The binder covered a largely hydrophobic patch on a DeoR family transcriptional regulator from Bacillaceae. The patch was built from several loops and a helix, with phenylalanines and leucines across its middle and arginines at its edges. All structures and outcomes described here were computed, and no binding was measured.

Target sequence: MLARERQKQIKELVLSRKTLKISELSKKFKVSDMTIHRDIKAMVESGFVVKTFGGISLANQATNVSNRNECVVCYKSINFRLSCRLILTENRVETTCCMHCSFIRNQMLDHEVLEILCDDFFTSTTISARNAYFVMDTTLDLGCCQPQLLPFNQKEHAKRFVRGFGGTVVTFSEVMEIHWEKSKGCC

Starting minibinder: GNKSFWDFMDEELQSEFPSTILEFLEALDEAEDEEEIERYRSKLEEFQKAKSRDEAIRILGEMRAFLNQ

Folding the sequences together gives this model.
Amino acid sequence: MLARERQKQIKELVLSRKTLKISELSKKFKVSDMTIHRDIKAMVESGFVVKTFGGISLANQATNVSNRNECVVCYKSINFRLSCRLILTENRVETTCCMHCSFIRNQMLDHEVLEILCDDFFTSTTISARNAYFVMDTTLDLGCCQPQLLPFNQKEHAKRFVRGFGGTVVTFSEVMEIHWEKSKGCC
Amino acid sequence: GNKSFWDFMDEELQSEFPSTILEFLEALDEAEDEEEIERYRSKLEEFQKAKSRDEAIRILGEMRAFLNQ
């Protein structure tokens, strides 16, 4: 198996399983522990995963952080379906309770933000915010900071959501043009 | 501030809620009769107003029954 293909599979595994052991990976792919360490090096440097004892974990996971389970913007408890992660320079990762807080934090940190990861509202598939469609100003109250931003991988799903619950479909570029402030609904 | 139906979304509701809602929205998209459209919209509105886990579960069950008519 080519190293590039192995690295893709490691990324897919950590996205689904959240935590992996180096020994599991070396056994699965029939390569040395040192080979696995080389494969994951860029993933650690980019902040996609963090090193743990004997393995790696998807950066900033609610299941793995007993005392870091709060939004960096509003301090609400992390909702396991709506949370977002900002991948920052210098291998830092921050978690927000929702996309609204992620865009606020993005404005605060500006060029320090390399990537914003969110989960499709219907499918839970992790997507990059720059490739997502968002529903803004929907009437469905999800307990997020207002105005709510709900991410979708497919534009058609976003349009259907608006048809049922109101709001407007916007792109990442359109959201980036908005100056975000903490709203009255974001405690 | 206020509690929402999403605050009641545990693992069980998360496995059921998205597919049921998507099916309901697909049915609304296909509805042609104004009375039928209003019935779908009314049920979606009731769902939005759920204030407890038991109420959310009840309404999801009603939505499934409605889809099977």

Below, residues numbered up to 69 belong to the binder, and higher numbers to the target. The binder's N-terminal loop lay against Leu142, its first helix ran from Phe80 past Phe122 to Arg160, and its second helix reached Phe165. Each round altered the template, meaning the best design so far.

## Round 1

S4N, F5G, F17M and L44W came together. Ser4 had hydrogen-bonded to Leu142's backbone, Phe5 had grazed Asp141, Phe17 had rested on Phe121, and Leu44 on Phe165. The set was predicted to diminish binding. Trp44 still met Phe165, but Met17 only brushed Phe121 and positions 4 and 5 let go, suggesting a loosened loop.

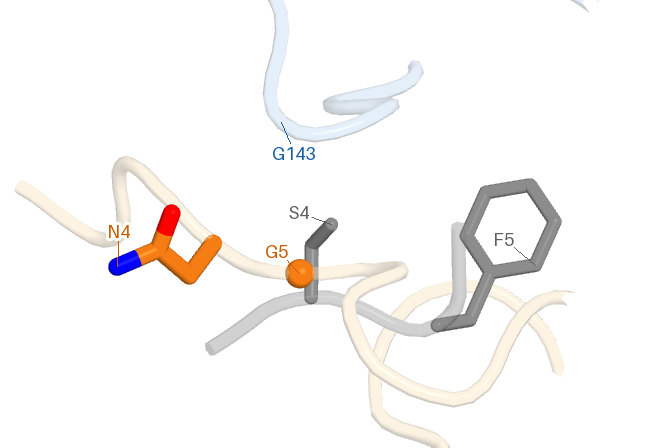
S4N and F5G near Gly143, with the old binder laid onto the new pose; old side chains are gray, new ones orange and target residues blue. In every panel, a dashed line is a polar contact in that particular model; a bond that most other predictions lack is treated as absent in the text.

## Round 2

S15I and S19R replaced first-helix serines that had no steady contact with the target. The result was a large predicted gain, and this became the template. Ile15 packed on Phe80, while Arg19 skimmed Phe122 and Thr123. Covering an aromatic ring with a greasy side chain plausibly helped, though neither change was tested alone.

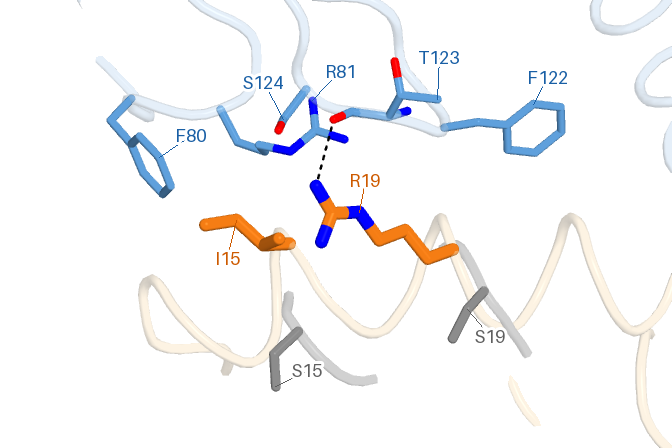
S15I and S19R with Phe80, Arg81, Phe122, Thr123 and Ser124.

## Round 3

Next came N2K, W6I, Q14F and R19I. Asn2 had been free and Arg19 nearly so. Trp6 had lain against Arg81, Leu82, Phe121 and Leu142, and Gln14 had hydrogen-bonded to Asn79 and Arg81. The modelled interaction got weaker. Ile6 reached Asn79, Leu142 and Gly143 but left Leu82 and Phe121, and Phe14 packed without hydrogen bonds. Either difference could have mattered.

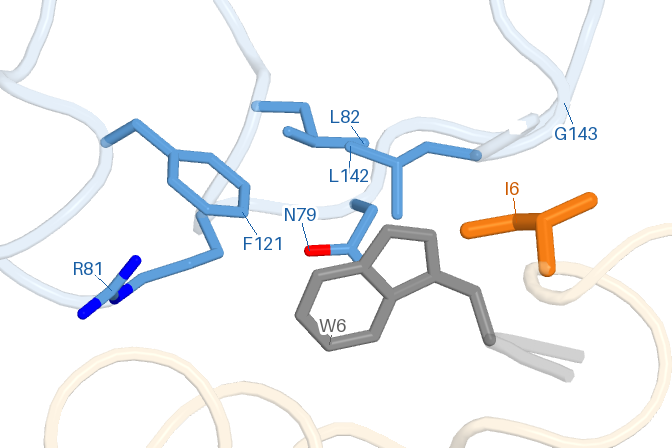
W6I amid Asn79, Arg81, Leu82, Phe121, Leu142 and Gly143.

## Round 4

F5Y added a hydroxyl to a ring that sat on Leu140 and Leu142, while Q14T shortened the glutamine spanning Asn79, Phe80 and Arg81. A predicted loss followed. Tyr5 only grazed Leu140. Thr14 kept the backbone hydrogen bond to Arg81 but seemed too short to reach Asn79 or Phe80.

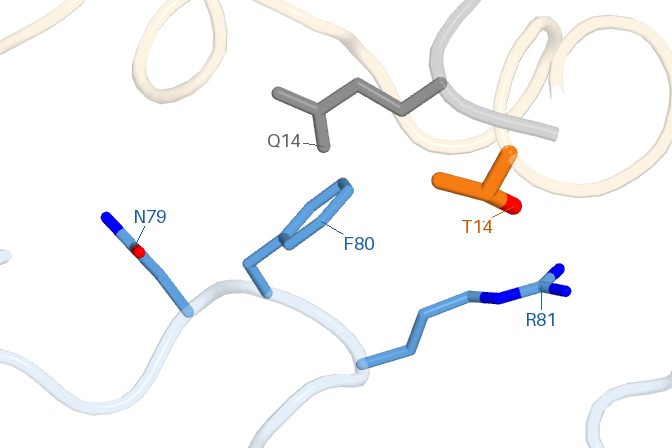
Q14T beside Asn79, Phe80 and Arg81.

## Round 5

L28Y enlarged a first-helix residue that had no lasting target contact. Predicted binding was essentially unchanged, so the template stayed. Tyr28 leaned on Arg163, but Phe5 slipped off Leu140 and Leu142, perhaps offsetting the new contact.

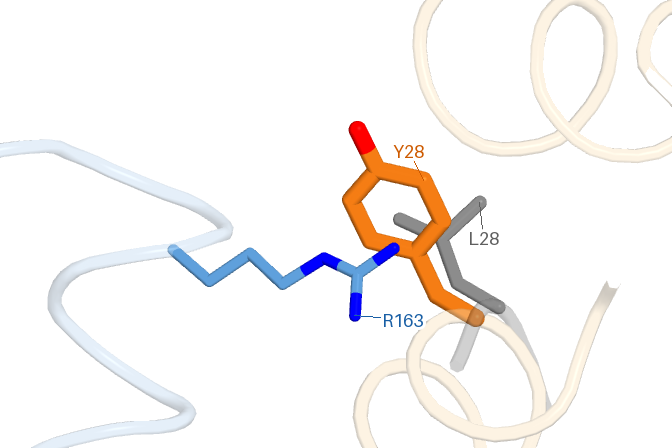
L28Y next to Arg163.

## Round 6

This round combined F5Y, E26Q, L44M and Q48P. Phe5 had touched Leu140 and Leu142, Glu26 had formed a salt bridge with Arg160, and Leu44 and Gln48 had shared Phe165. Together they were predicted to diminish binding. Tyr5 kept only Leu142, neutral Gln26 lost the salt bridge, and Pro48 left Phe165, although Met44 stayed there. Proline may also have strained the second helix.

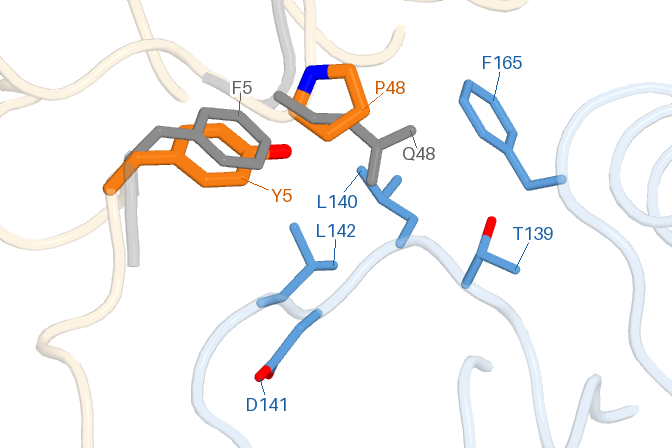
Q48P and F5Y with Thr139, Leu140, Asp141, Leu142 and Phe165.

## Round 7

The changes were R19E, L22M, D29E and Q48V. Arg19 had skimmed Phe122 and Thr123, Leu22 had met Phe122 and His157, Asp29 had paired with Arg160 and Arg163, and Gln48 had touched Leu140 and Phe165. The modelled interaction got much weaker. The pose shifted, Glu19 lost contact, and Val48 left Leu140. Glu29 gave up Arg163 and approached the like-charged Glu156. The cause could not be narrowed to one change.

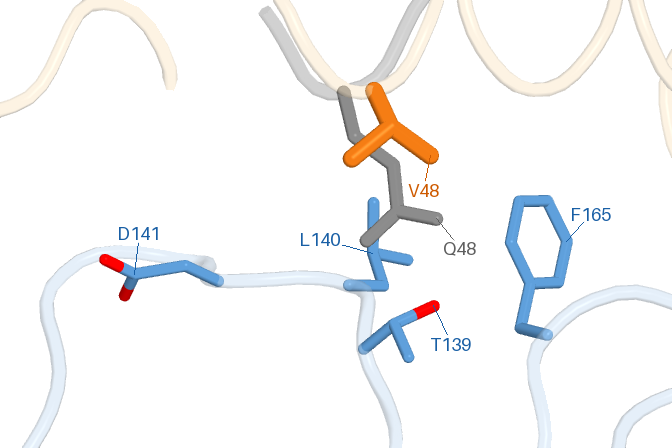
Q48V near Thr139, Leu140, Asp141 and Phe165, with the old binder laid onto the new pose.

## Round 8

D29E returned, now with S4H, L22K and F47L. Ser4 had bonded to Asp141's backbone and touched Leu142, and Phe47 had covered Leu140 and Phe165. Leu22 still lay on Phe122 and His157, and Asp29 at the arginines. The combination was predicted to boost binding and became the template.

His4 kept the hydrogen bond while spreading over Asp141, Leu142 and Gly143, a possible source of the gain. Glu29 held both arginines despite nearby Glu156, Lys22 kept Phe122, and Leu47 kept Phe165. D29E was thus compatible with either outcome.

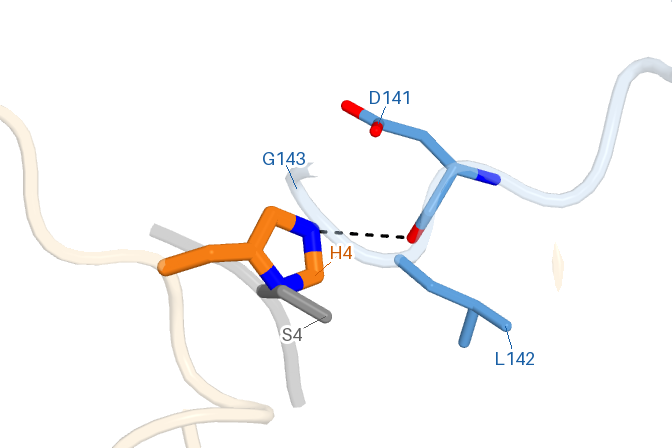
S4H against Asp141, Leu142 and Gly143.

## Round 9

K22S trimmed the lysine resting on Phe122. Predicted binding held about level, and Lys22 was retained. Serine still touched Phe122, suggesting that neither length nor positive charge mattered much here.

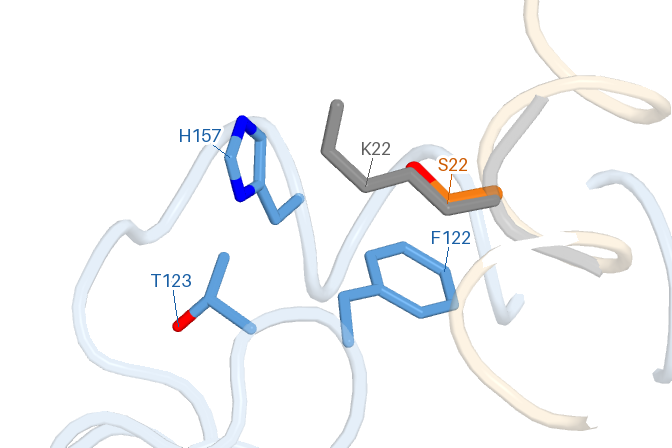
K22S with Phe122, Thr123 and His157.

## Round 10

L25Y, E26K, L47M and Q48L were introduced together. Leu25 had nestled among Arg160, Phe161 and Phe165, and Glu26 had paired with Arg160. Leu47 and Gln48 had touched Phe165, the latter also hydrogen-bonding to Thr139. The predicted loss was large, and no reliable pose emerged. Lysine facing Arg160, or tyrosine crowding the leucine's site, might have been responsible.

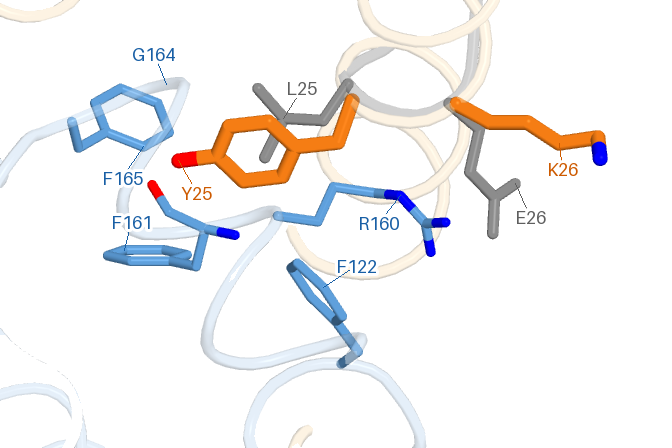
L25Y and E26K laid onto the earlier pose, near Phe122, Arg160, Phe161 and Phe165.

## Round 11

Q14F, F17W, E26K and L44A altered both helices. Gln14 had bonded to Arg81, Phe17 had brushed Leu142, Glu26 had paired with Arg160, and Leu44 had lain on Gly164 and Phe165. The set was predicted to diminish binding sharply, and the binder could not be placed with confidence. E26K, shared with the previous round, again suggested charge repulsion but was not isolated.

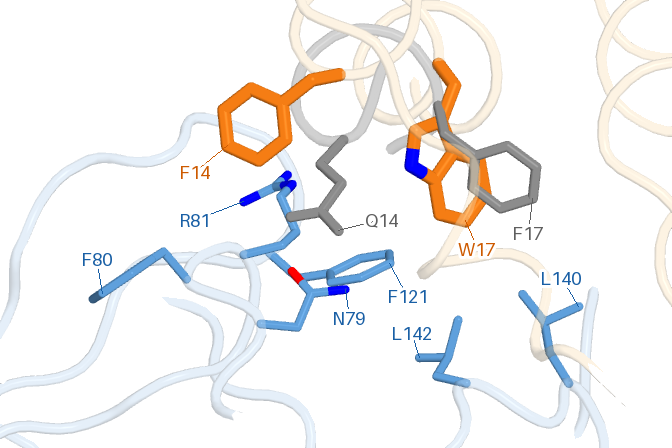
Q14F and F17W with Asn79, Phe80, Arg81, Phe121, Leu140 and Leu142.

## Round 12

P18G removed a first-helix proline that had pressed on Phe121. The modelled interaction got stronger, and the variant became the template. Gly18 itself hardly touched Phe121 or Phe122. However, Trp6 now packed on Phe121, Ile15 met Arg81, and Glu11 formed a salt bridge with Arg81. Some contacts of Trp6 and Gln14 were lost, but removing the rigid ring may have let the helix settle more favorably.

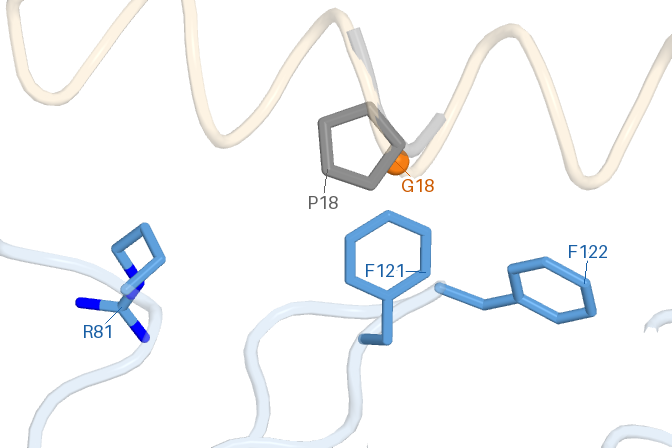
P18G beside Arg81, Phe121 and Phe122.

## Round 13

H4Y replaced the histidine bonded to Asp141's backbone, and E11D shortened the glutamate that touched Phe80 and paired with Arg81. This gave a predicted loss. Tyr4 kept similar packing and hydrogen-bonded to Asp141, though no longer to its backbone. Asp11 lost Arg81, so the right charge may not have sufficed without the reach.

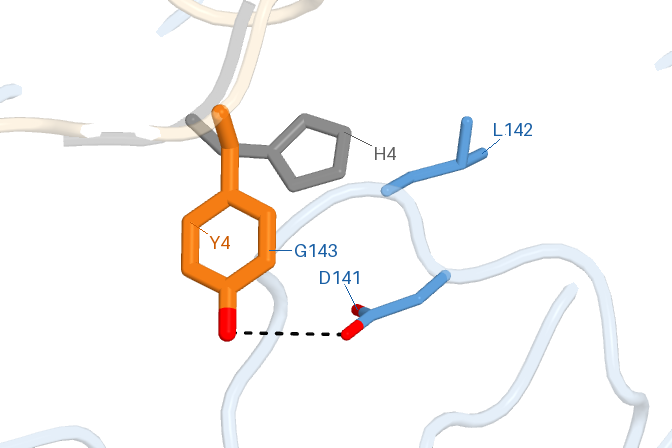
H4Y against Asp141, Leu142 and Gly143.

## Round 14

Q14A cut back the glutamine that hydrogen-bonded to Asn79 and Arg81's backbone and packed on Phe80. Alone, it was predicted to diminish binding greatly. Ala14 still met Arg81, bonding through its own backbone, but lost Asn79 and Phe80. The Glu11 salt bridge and Ile15's contacts with Arg81 and Ser124 also vanished. Glutamine apparently helped hold this whole region in place.

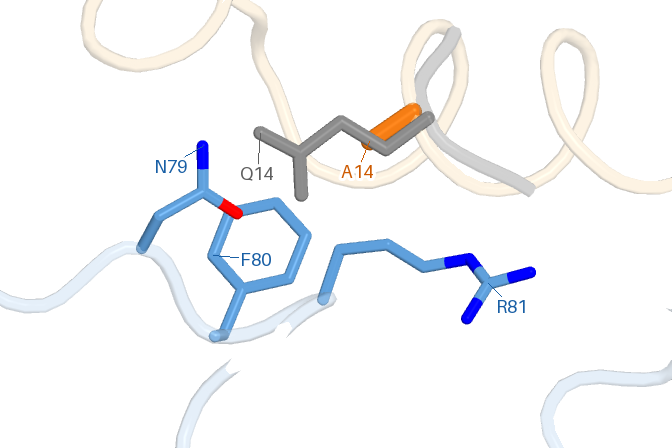
Q14A with Asn79, Phe80 and Arg81.

## Round 15

H4R and E29K put positive charges at opposite ends of the interface. His4 had covered Asp141 through Gly143, and Glu29 had paired with Arg160 and Arg163. A large predicted loss resulted, with no dependable pose. Lysine facing the arginines was a likely culprit, though Arg4 could have contributed.

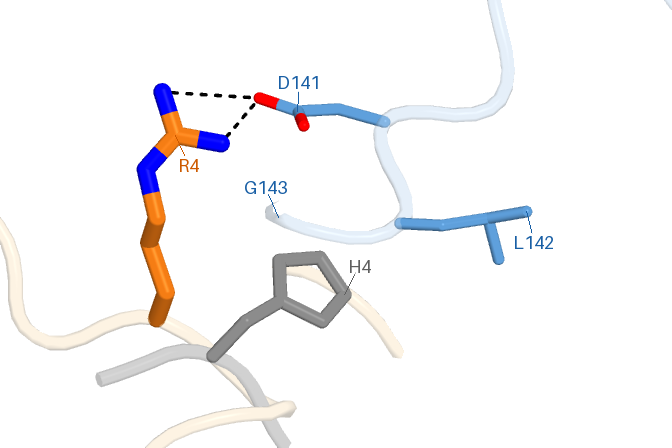
H4R near Asp141, Leu142 and Gly143.

## Round 16

This round brought D7E, F17L, E29D and L44F. Asp7 had hydrogen-bonded to Asn79, and Phe17 had spanned Phe121, Leu140 and Leu142. Glu29 had held the arginines, and Leu44 had touched Gly164 and Phe165. The modelled interaction became far weaker. Glu7 gained a salt bridge with Lys76, and positions 29 and 44 kept their partners. Yet Leu17 reached only Phe121 and His4 came off Asp141 and Leu142, which probably outweighed the new bridge.

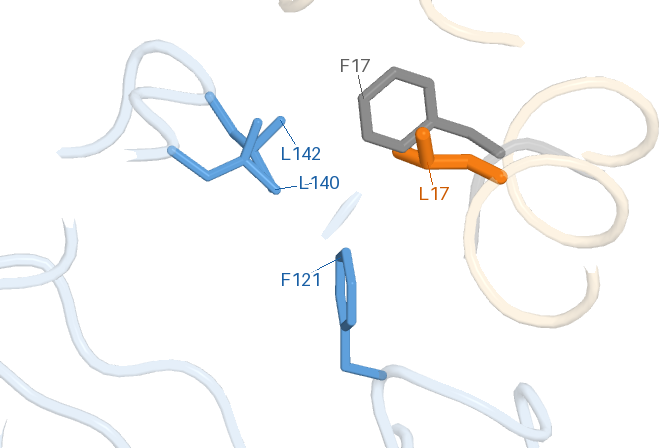
F17L with Phe121, Leu140 and Leu142.

## Round 17

F5I, E11D, Q14F and E29D were tried together. Phe5 had grazed Leu142, Glu11 and Gln14 had gripped the stretch from Asn79 to Arg81, and Glu29 had paired with Arg160 and Arg163. They were predicted to diminish binding substantially. Ile5 and Asp29 behaved much like their predecessors. Asp11 lost its salt bridge, and Phe14 packed on Arg81 and Phe121 without hydrogen bonds, again implicating the polar network around Arg81.

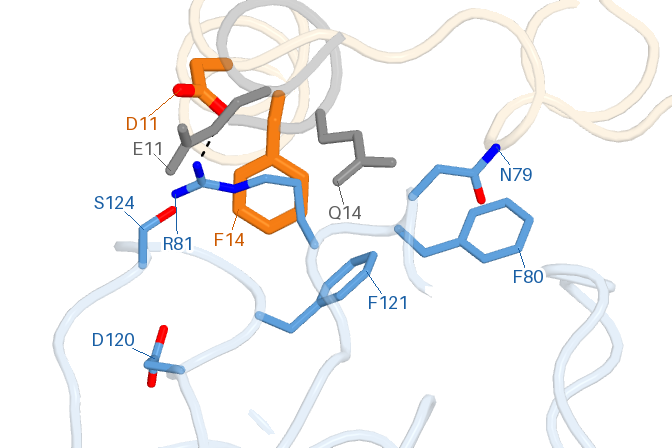
Q14F and E11D near Asn79, Phe80, Arg81 and Phe121.

## Round 18

L25A accompanied R41M, L44I and Q48E in the second helix. Leu25 had rested on Phe122 and Arg160, and Arg41 had brushed Arg163. Leu44 and Gln48 had flanked Phe165, with Gln48 bonded to Thr139. The predicted loss was large, leaving no trustworthy pose. Weakened packing around Phe122 and Phe165 was plausible, but no contacts were available to confirm it.

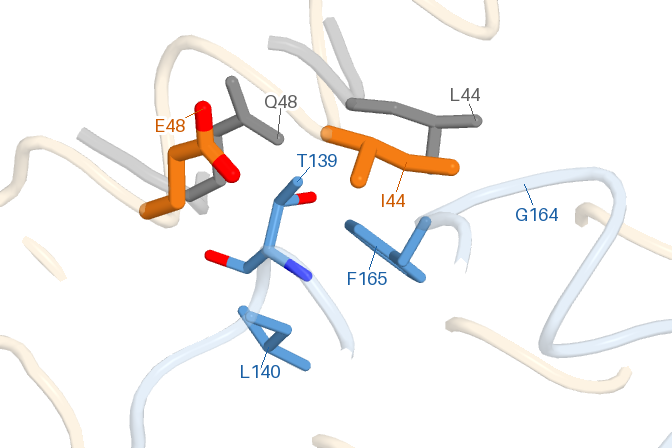
Q48E and L44I laid onto the earlier pose, beside Thr139, Leu140, Gly164 and Phe165.

## What the target wanted

The best design came from round 12 and carried S4H, S15I, P18G, S19R, L22K, D29E and F47L. Its interface was confidently modelled, and its predicted binding was far stronger than at the start.

Final sequence: GNKHFWDFMDEELQIEFGRTIKEFLEALEEAEDEEEIERYRSKLEELQKAKSRDEAIRILGEMRAFLNQ

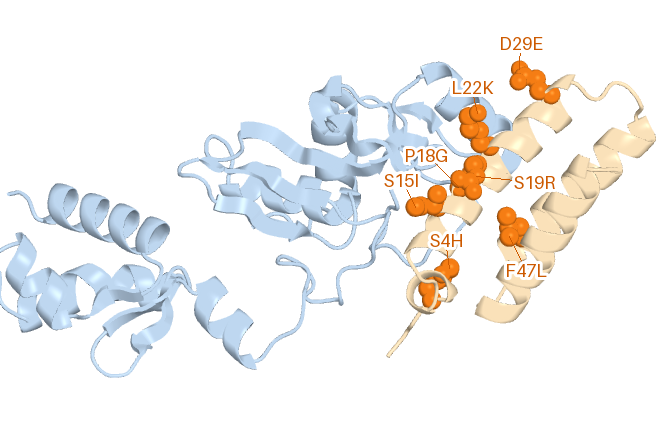
The final complex, with the target pale blue, the binder pale orange and side chains that differ from the start as orange spheres.

The predictions favored a hydrophobic center, with Trp6, Phe17, Ile21, Leu25 and Leu44 covering the target's Phe121, Phe122, Leu142 and Phe165. Nearby, they favored glycine over proline at 18, while position 22 tolerated lysine or serine.

Around that center, they favored polar side chains with the right reach. Gln14 at the Asn79 to Arg81 loop had the clearest support, with Glu11 and the hydrophobic Ile15 alongside. His4 suited Asp141's backbone, Gln48 suited Thr139, and acids at 26 and 29 suited the edge formed by Arg160 and Arg163.

The predictions argued most directly against shrinking Gln14. On evidence from combined changes only, they also disfavored an aromatic ring at 14, shorter side chains at 6, 11 or 17, replacing Leu25 or Gln48, and lysine at 26 or 29 opposite the target's arginines.